Biochemist: The target is a cupin type-2 domain-containing protein from Pseudomonadota: MPNLLADIPADLPQELFQTLFSGSAGFRVERIVSRGHASPEDFWYDQDEHEWVLLLAGAAELAYADPPRHQQLAPGDAVLIPAHCRHRVAWTTPAQDSVWLAVFFSEK

The starting antibody Fv, numbered sequentially along each chain (HC and LC), is: VH: QVQLVQSGAEVKKPGASVKVSCETSGYRVDSYLISWVRQAPGHGLEWMGWISFGSGTTNYAQKLQGRVTMTTDTSTSTAYMELRSLRSDDTAVYYCARLDFRYFTLDYWGQGTLVTVSS VL: DIQMTQSPSSVSASVGDRVTITCRASQGVYENLAWFQHKPGKAPKLLIYAASILQSGVPSRFSGSGSGTDFTLTISSLQPEDFATYYCQQSYGYRGTFGQGTRLEIK

Folding the sequences together gives this model.
Amino acid sequence: MPNLLADIPADLPQELFQTLFSGSAGFRVERIVSRGHASPEDFWYDQDEHEWVLLLAGAAELAYADPPRHQQLAPGDAVLIPAHCRHRVAWTTPAQDSVWLAVFFSEK
Amino acid sequence: QVQLVQSGAEVKKPGASVKVSCETSGYRVDSYLISWVRQAPGHGLEWMGWISFGSGTTNYAQKLQGRVTMTTDTSTSTAYMELRSLRSDDTAVYYCARLDFRYFTLDYWGQGTLVTVSS
Amino acid sequence: DIQMTQSPSSVSASVGDRVTITCRASQGVYENLAWFQHKPGKAPKLLIYAASILQSGVPSRFSGSGSGTDFTLTISSLQPEDFATYYCQQSYGYRGTFGQGTRLEIK
Repeated sequence: MPNLLADIPADLPQELFQTLFSGSAGFRVERIVSRGHASPEDFWYDQDEHEWVLLLAGAAELAYADPPRHQQLAPGDAVLIPAHCRHRVAWTTPAQDSVWLAVFFSEK
Repeated sequence: QVQLVQSGAEVKKPGASVKVSCETSGYRVDSYLISWVRQAPGHGLEWMGWISFGSGTTNYAQKLQGRVTMTTDTSTSTAYMELRSLRSDDTAVYYCARLDFRYFTLDYWGQGTLVTVSS
Repeated sequence: DIQMTQSPSSVSASVGDRVTITCRASQGVYENLAWFQHKPGKAPKLLIYAASILQSGVPSRFSGSGSGTDFTLTISSLQPEDFATYYCQQSYGYRGTFGQGTRLEIK
């Protein structure tokens, strides 16, 4: 396993999602890299999977629709986002790379 | 169940315009984008562009810039693609597809709309 | 836009065969690569996304691998319903381009 803070592309036109590993029981682990990226205006993720995410570097803000709230994240912060919890990436810092570790899983 | 249902086949003359509709159901339109893809007879799939329901933000294939307009009507959950100044080589089956923003993939597709451009 | 080149243009194979289709990008696209199956008279069907993630409901005989510029779709044991045209699509930079397609035919 490479260092998750290393080997980040110089050009990053969109968030980078890289599978690190997965299991036959229906989960996957990804590295996500952001650099000033945010969800499109009036866009909300509404996903079938649960998502546990840890910010390893950078800075970010999540927004939630139901009920409306914002959550600022610093390195070391982790969040469990349940399936169908409507959320978006409101902001990621353009000043450095934000590196996330994400686990997606279902309750089959 | 996610469905994308497109308007019916069209026959057009060169120089005309066509507007294809894509009515979506079974999901929240503000959680996905819509992409348009076409396939001319004897050719492969050609990406045309995408649109966001929420903001109306679009991104068009360079070859079609200036001739294509994509729009949405959130109240009817319908996306539209208009292609102007039609040429005979615009004869194709036109598909809409739901675009997942995270991985930028086309997971559900409409049934296709044949547009025939002939003189 | 990024050019996608598939190999081979067509392949003739028998049920039970292992089939490999490749796709090469003109520049690096990281893991922003999807594979589609397209049968005459039907809409394309997503098989693989993010280079290697199997779409829900797609049989496990399909697998994808690669990153950067070189990608492979593998069918481990060909079934009668697998005869179709296969396309790769890259999505780097919020754009999309398809490969020219690979036709998989009955031998």

Structural biologist: All structures and effects on binding here are computed, not measured.

Biochemist: The first mutant takes HC tyrosine 103 to valine and phenylalanine 104 to glutamate. The tyrosine packs against target Phe17 and hydrogen-bonds to target Arg28 and Glu30; the phenylalanine grazes target Gln14. Is binding enhanced?

Structural biologist: No, predicted binding is greatly diminished, with no reliable pose. Valine lacks the ring and hydroxyl, which may contribute.

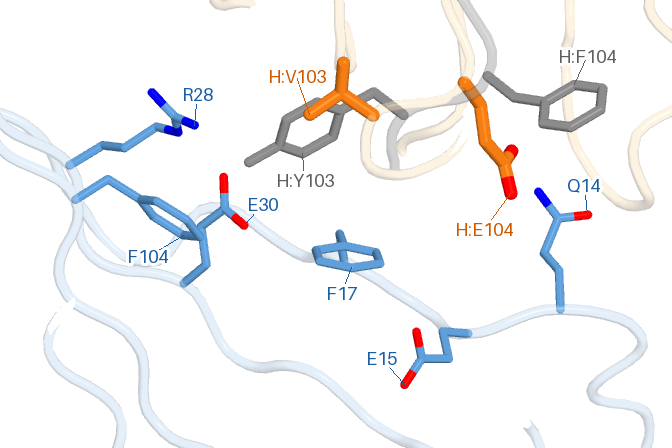
HC tyrosine 103 to valine and phenylalanine 104 to glutamate, overlaid on the parent's pose by target Phe17, Arg28 and Glu30 (old side chains gray, new orange, target blue). These views use one predicted model apiece and draw its polar contacts as dashes; the text follows the consensus of the predictions, so the two can differ.

Biochemist: HC Ser31 hydrogen-bonds to target Trp44's backbone, and LC Asn32 brushes target Gln14. Does HC serine 31 to isoleucine, with LC asparagine 32 to proline, outperform the parent?

Structural biologist: It underperforms badly in the prediction, and its placement is uncertain. Isoleucine cannot replace serine's hydroxyl, and proline might distort its loop.

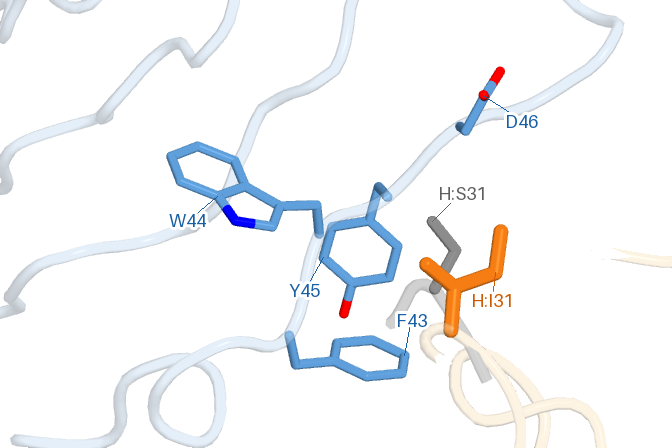
HC serine 31 to isoleucine, near target Trp44.

Biochemist: LC Glu31 contacts target Gln18 and Thr19's backbone; LC Tyr94 lies against target Gln14. Is binding impaired by glutamate 31 to arginine plus tyrosine 94 to asparagine?

Structural biologist: Yes, severely, the prediction says, leaving no dependable structure. Arginine probably cannot keep glutamate's hydrogen bond to Thr19.

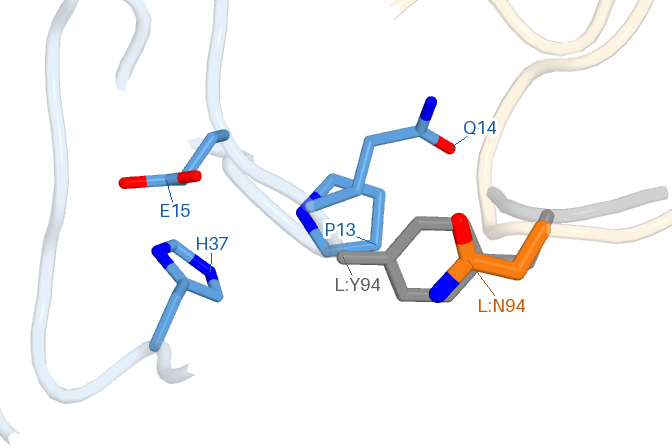
LC tyrosine 94 to asparagine, near target Gln14.

Biochemist: LC Tyr92 packs against target Pro13 and hydrogen-bonds to target Asp11's backbone. What is your estimate for LC tyrosine 92 to leucine with tyrosine 94 to tryptophan, beside target Gln14?

Structural biologist: Much weaker binding, by this estimate, and no clear docking. Both side chains change shape, perhaps fitting this target loop poorly.

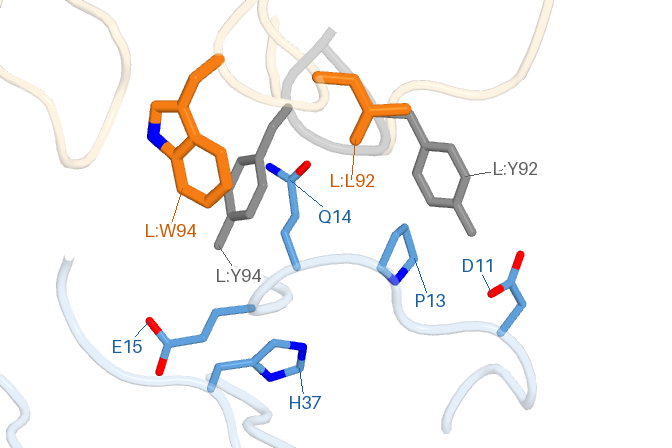
LC tyrosine 92 to leucine and tyrosine 94 to tryptophan, near target Pro13 and Gln14.

Biochemist: At those Trp44 and Asp11 contacts, do HC serine 31 to phenylalanine and LC tyrosine 92 to phenylalanine give the target a stronger partner?

Structural biologist: No, a far weaker one is predicted, without a trustworthy pose. Both hydroxyls go, and a ring may crowd position 31.

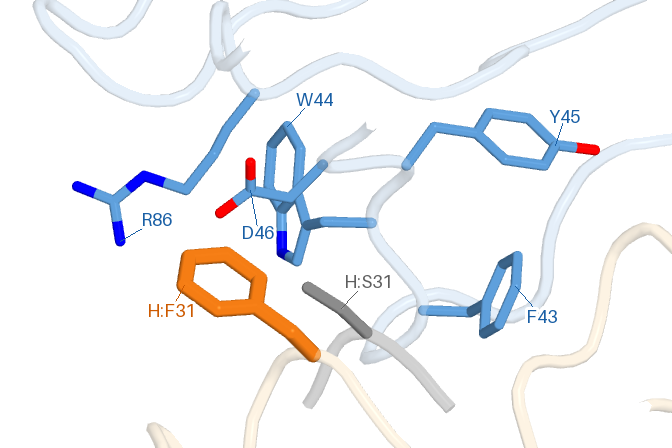
HC serine 31 to phenylalanine, near target Trp44.

Biochemist: HC Asp30 forms a salt bridge with target Arg86, and HC Phe101 rests on target Pro40 and Phe43. Do aspartate 30 to lysine and phenylalanine 101 to lysine enhance binding?

Structural biologist: No, computed binding falls sharply, and the pose is unresolved. Positive charge plausibly suits neither an arginine neighbour nor a hydrophobic patch.

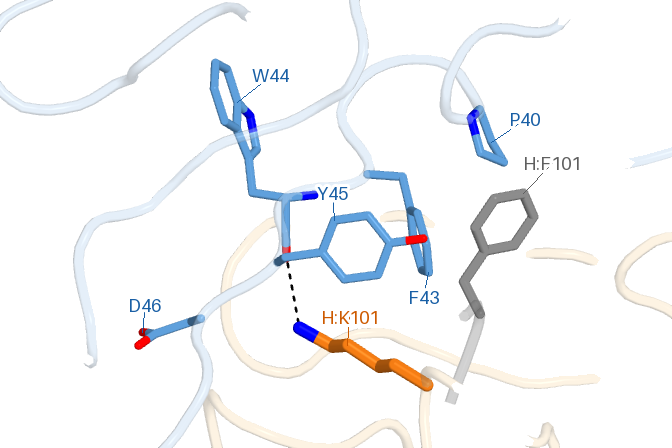
HC phenylalanine 101 to lysine, near target Pro40 and Phe43.

Biochemist: Next come HC arginine 28 to alanine, glycine 54 to tyrosine and phenylalanine 101 to leucine, with LC tyrosine 94 to methionine. The originals meet target Arg86, Glu41/Asp42 (lightly), Pro40/Phe43 and Gln14, respectively. Does this beat the parent?

Structural biologist: It is predicted to fall far short, with no credible complex. Losing two interface rings could matter, but the four mutations cannot be separated.

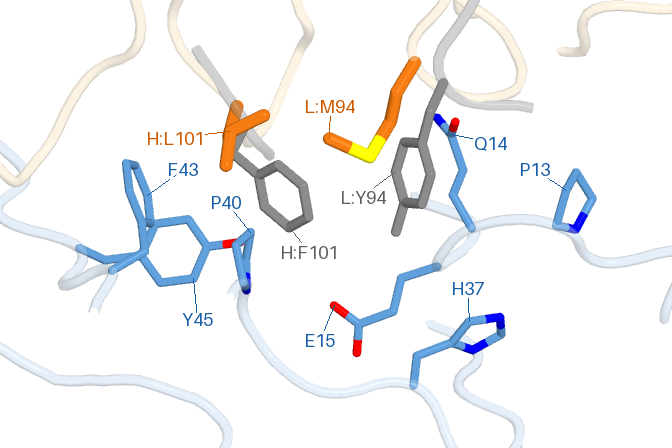
HC phenylalanine 101 to leucine and LC tyrosine 94 to methionine, near target Phe43 and Gln14.

Biochemist: Take HC aspartate 30 to arginine and tyrosine 103 to asparagine, with LC tyrosine 30 to isoleucine and glycine 93 to lysine. These positions contact target Arg86, Phe17, Pro9/Leu16 and Gln14, respectively. Is binding impaired?

Structural biologist: Yes, heavily, as modelled, and no pose is convincing. Repulsion from target Arg86 is one possible cause.

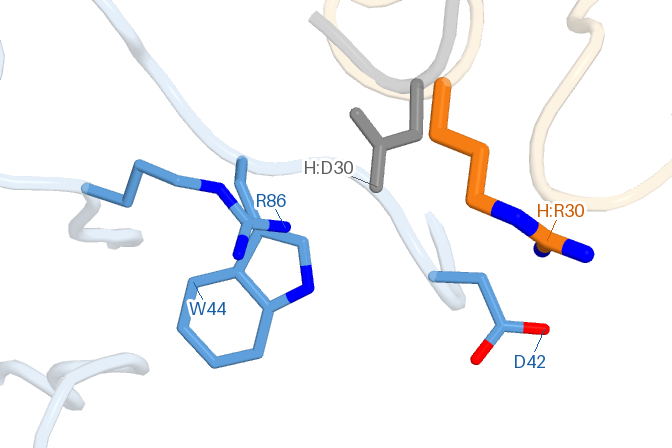
HC aspartate 30 to arginine, overlaid on the parent's pose near target Arg86.

Biochemist: HC Ser52 skims target Glu41, and LC Gly93's backbone hydrogen-bonds to target Gln14. How do you rate serine 52 to histidine with glycine 93 to lysine?

Structural biologist: Binding weakens greatly, by this estimate, with no settled orientation. Either larger side chain may lack room.

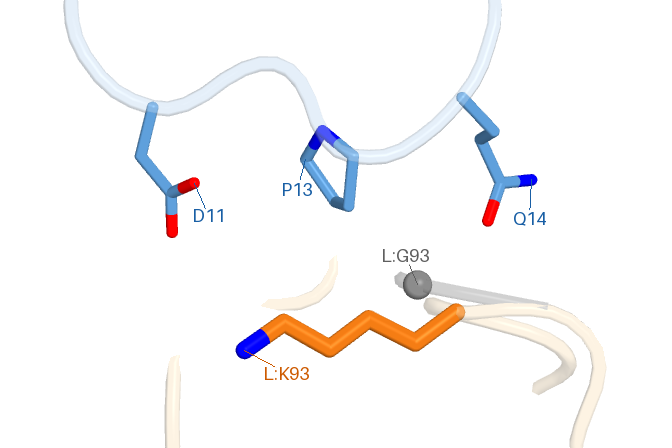
LC glycine 93 to lysine, near target Gln14.

Biochemist: Now HC serine 31 to aspartate, at target Trp44, joins LC tyrosine 49 to histidine, isoleucine 53 to lysine and tyrosine 94 to leucine. Positions 49 and 53 graze target Arg28; 94 contacts target Gln14. A stronger partner?

Structural biologist: No, a much weaker one in the prediction, which cannot place it securely. Lysine near target Arg28 may be unfavourable.

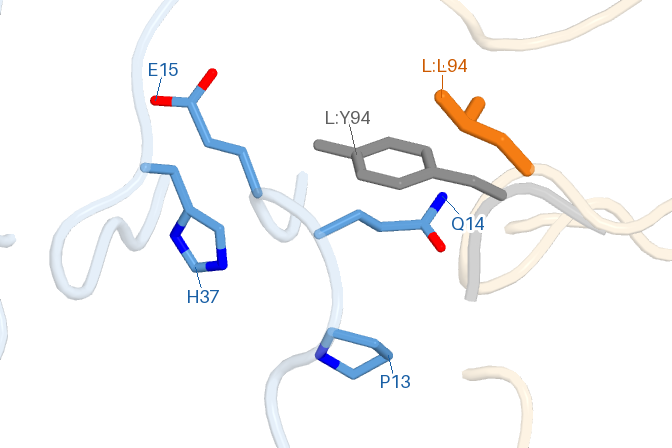
LC tyrosine 94 to leucine, overlaid on the parent's pose near target Gln14.

Biochemist: HC Arg102 packs against target Phe17, Tyr45 and Phe104, hydrogen-bonds to Gln47 and pairs with Glu51. Is binding enhanced by HC arginine 102 to glutamine, serine 31 to threonine and serine 55 to leucine, plus LC tyrosine 30 to aspartate? Those three touch target Trp44, Glu41 and Pro9/Leu16.

Structural biologist: No, it is predicted to drop steeply, and the arrangement is uncertain. Glutamine cannot form the salt bridge, a likely contributor.

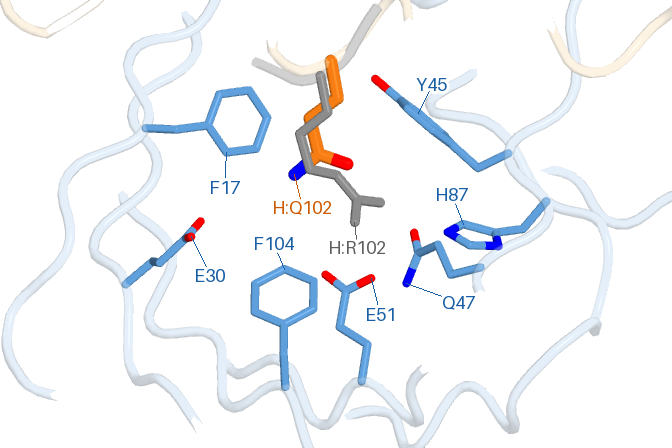
HC arginine 102 to glutamine, near target Tyr45 and Glu51.

Biochemist: Consider HC glycine 54 to threonine, with LC tyrosine 30 to asparagine, isoleucine 53 to leucine and glycine 96 to alanine. Tyr30 covers target Pro9 and Leu16, Gly54 and Ile53 make only glancing contacts, and Gly96 has no steady one. Does this outperform the parent?

Structural biologist: It does, by a large predicted margin, and becomes the parent. LC Leu53 packs against target Thr19 and Arg28, perhaps fitting better without branching next to the backbone. LC Asn30 keeps only Leu16, and LC Tyr94 loses its backbone hydrogen bond to target Gln14. HC Thr54 stays peripheral, and LC Ala96 makes no steady contact.

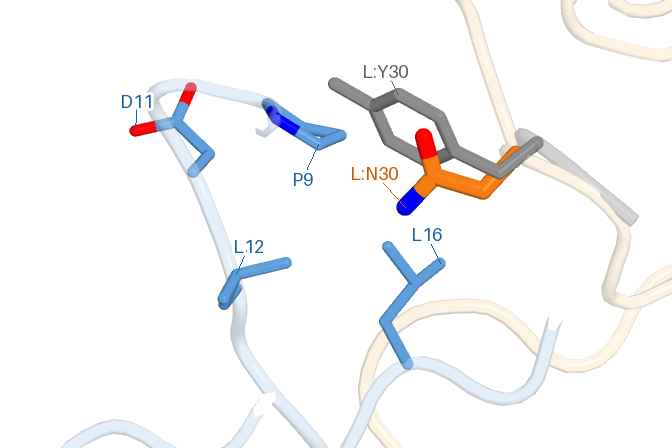
LC tyrosine 30 to asparagine, near target Pro9 and Leu16.

Biochemist: Is binding impaired by reverting HC threonine 54 to glycine, by target Glu41 and Asp42, and LC leucine 53 to isoleucine, on target Thr19 and Arg28?

Structural biologist: Yes, predicted binding is impaired. Isoleucine keeps Arg28 but loses Thr19, and glycine only brushes Asp42. HC Arg28 gains a salt bridge to target Asp46, yet at least one of the reverted residues evidently helps, so both stay.

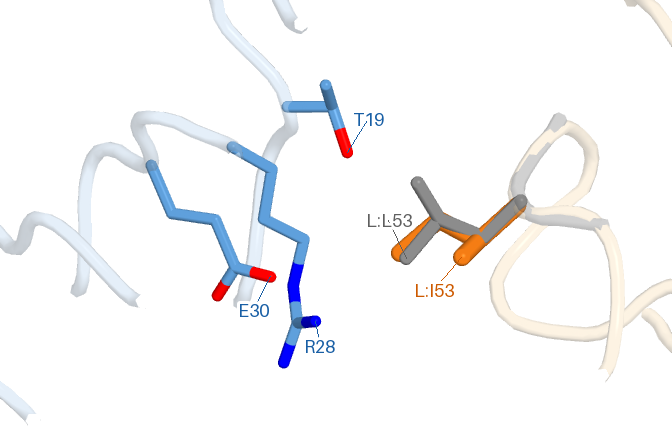
LC leucine 53 to isoleucine, near target Thr19 and Arg28.

Biochemist: HC Leu33 has no steady contact, while HC Phe101 sits on target Pro40 and Phe43. Your estimate for leucine 33 to phenylalanine with phenylalanine 101 to tyrosine?

Structural biologist: Binding strengthens, by this estimate, and both are carried forward. Phe33 reaches target Pro40, and Tyr101 adds target Tyr45. Broader ring packing probably outweighs the loss of LC Tyr92's hydrogen bond to target Asp11.

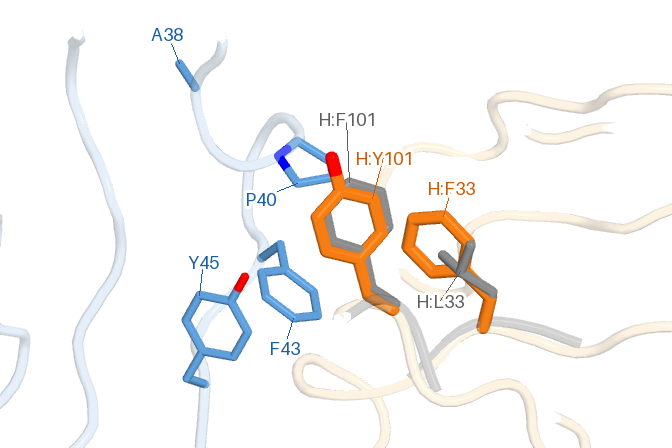
HC leucine 33 to phenylalanine and phenylalanine 101 to tyrosine, near target Pro40, Phe43 and Tyr45.

Biochemist: HC Arg28 lies against target Arg86, like charges together, and HC Ser31 bonds to target Trp44. Do arginine 28 to leucine and serine 31 to asparagine make a stronger partner?

Structural biologist: No, a far weaker one is predicted. Leu28 merely grazes target Asp46, and Asn31 hydrogen-bonds there instead of to Trp44. HC Asp30 and Thr54 lose hydrogen bonds to the backbone of target Trp44 and Asp42, suggesting the loops sit less well.

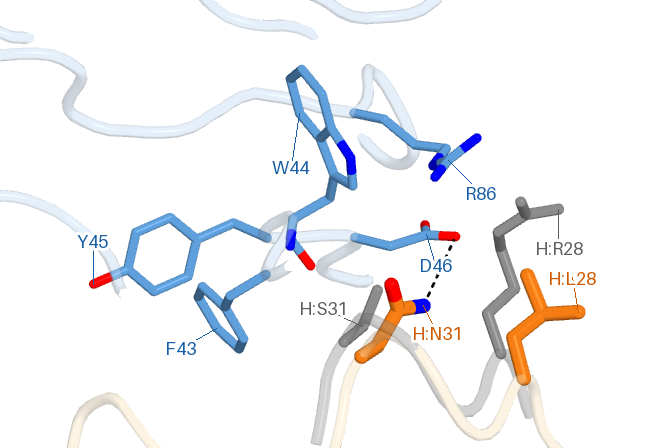
HC arginine 28 to leucine and serine 31 to asparagine, near target Trp44, Asp46 and Arg86.

Biochemist: HC Arg102 pairs with target Glu51, and HC Tyr103 bonds to target Arg28 and Glu30. Do arginine 102 to isoleucine and tyrosine 103 to histidine enhance binding?

Structural biologist: No, computed binding is diminished. Isoleucine packs against target Phe17, Tyr45 and Gln47 but loses the salt bridge and hydrogen bond; histidine keeps target Phe17 and Glu30 but loses Arg28. Packing alone seems insufficient here.

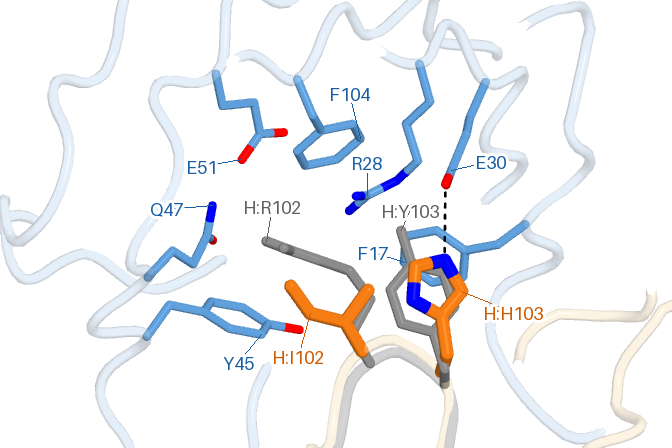
HC arginine 102 to isoleucine and tyrosine 103 to histidine, near target Phe17, Glu30 and Glu51.

Biochemist: HC Ser55 now just brushes target Glu41, and HC Thr57 has no steady contact. Does serine 55 to glutamate with threonine 57 to lysine outperform the parent?

Structural biologist: Yes, in the prediction, making it the new parent. Glu55 packs against target Glu41 despite their like charges, and Lys57 makes no steady contact. The contacts don't explain the gain.

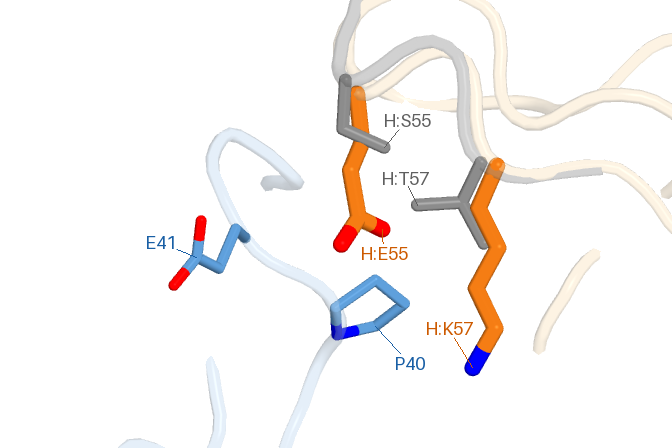
HC serine 55 to glutamate and threonine 57 to lysine, near target Pro40 and Glu41.

Biochemist: HC Asp30 pairs with target Arg86, and LC Tyr94 packs against target Gln14. Is binding impaired by aspartate 30 to asparagine with tyrosine 94 to glycine?

Structural biologist: Yes, as modelled. Asn30 keeps the backbone hydrogen bond to target Trp44 but loses the salt bridge; Gly94 trades packing for a backbone bond to Gln14. A new salt bridge from HC Arg28 to target Asp46 apparently doesn't compensate.

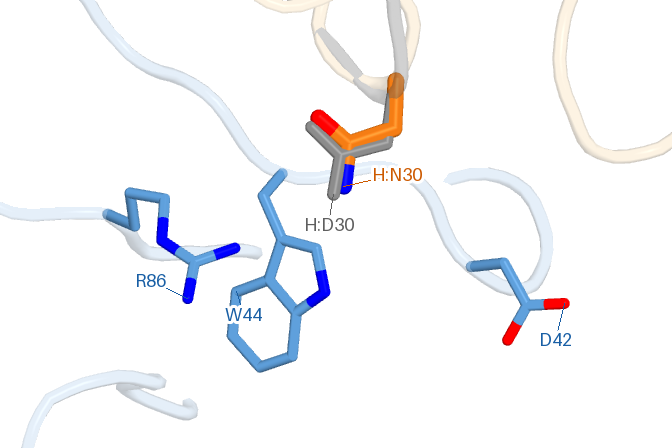
HC aspartate 30 to asparagine, near target Trp44 and Arg86.

Biochemist: Which design is best overall?

Structural biologist: The one with HC Phe33, Thr54, Glu55, Lys57 and Tyr101, and LC Asn30, Leu53 and Ala96, predicted to bind far better than the start, with a confident interface: VH: QVQLVQSGAEVKKPGASVKVSCETSGYRVDSYFISWVRQAPGHGLEWMGWISFTEGKTNYAQKLQGRVTMTTDTSTSTAYMELRSLRSDDTAVYYCARLDYRYFTLDYWGQGTLVTVSS VL: DIQMTQSPSSVSASVGDRVTITCRASQGVNENLAWFQHKPGKAPKLLIYAASLLQSGVPSRFSGSGSGTDFTLTISSLQPEDFATYYCQQSYGYRATFGQGTRLEIK

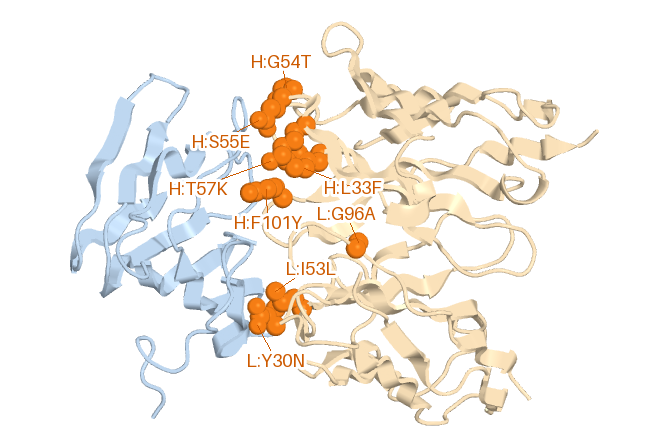
The final complex, target pale blue and binder pale orange, with changed side chains as orange spheres.

Biochemist: So what does this target want?

Structural biologist: Mutations always came in groups, so individual roles are inferred. The predictions favor HC Arg102, long and positive, reaching past target aromatics to Glu51, and HC Tyr103, offering a ring to target Phe17 and hydrogen bonds to target Arg28 and Glu30. They favor aromatics at HC 33 and 101 over target Pro40, an acid at HC 30 facing target Arg86, and a small hydroxyl at HC 31 for target Trp44's backbone. On LC, they favor Leu53 against target Thr19 and Arg28, Glu31 at Thr19, and Tyr92, Gly93 and Tyr94 along target Pro13 and Gln14. They disfavor enlarging HC Ser31 or LC Gly93, removing the charge at HC 30 or 102, and giving up the rings at HC 101 or LC 94.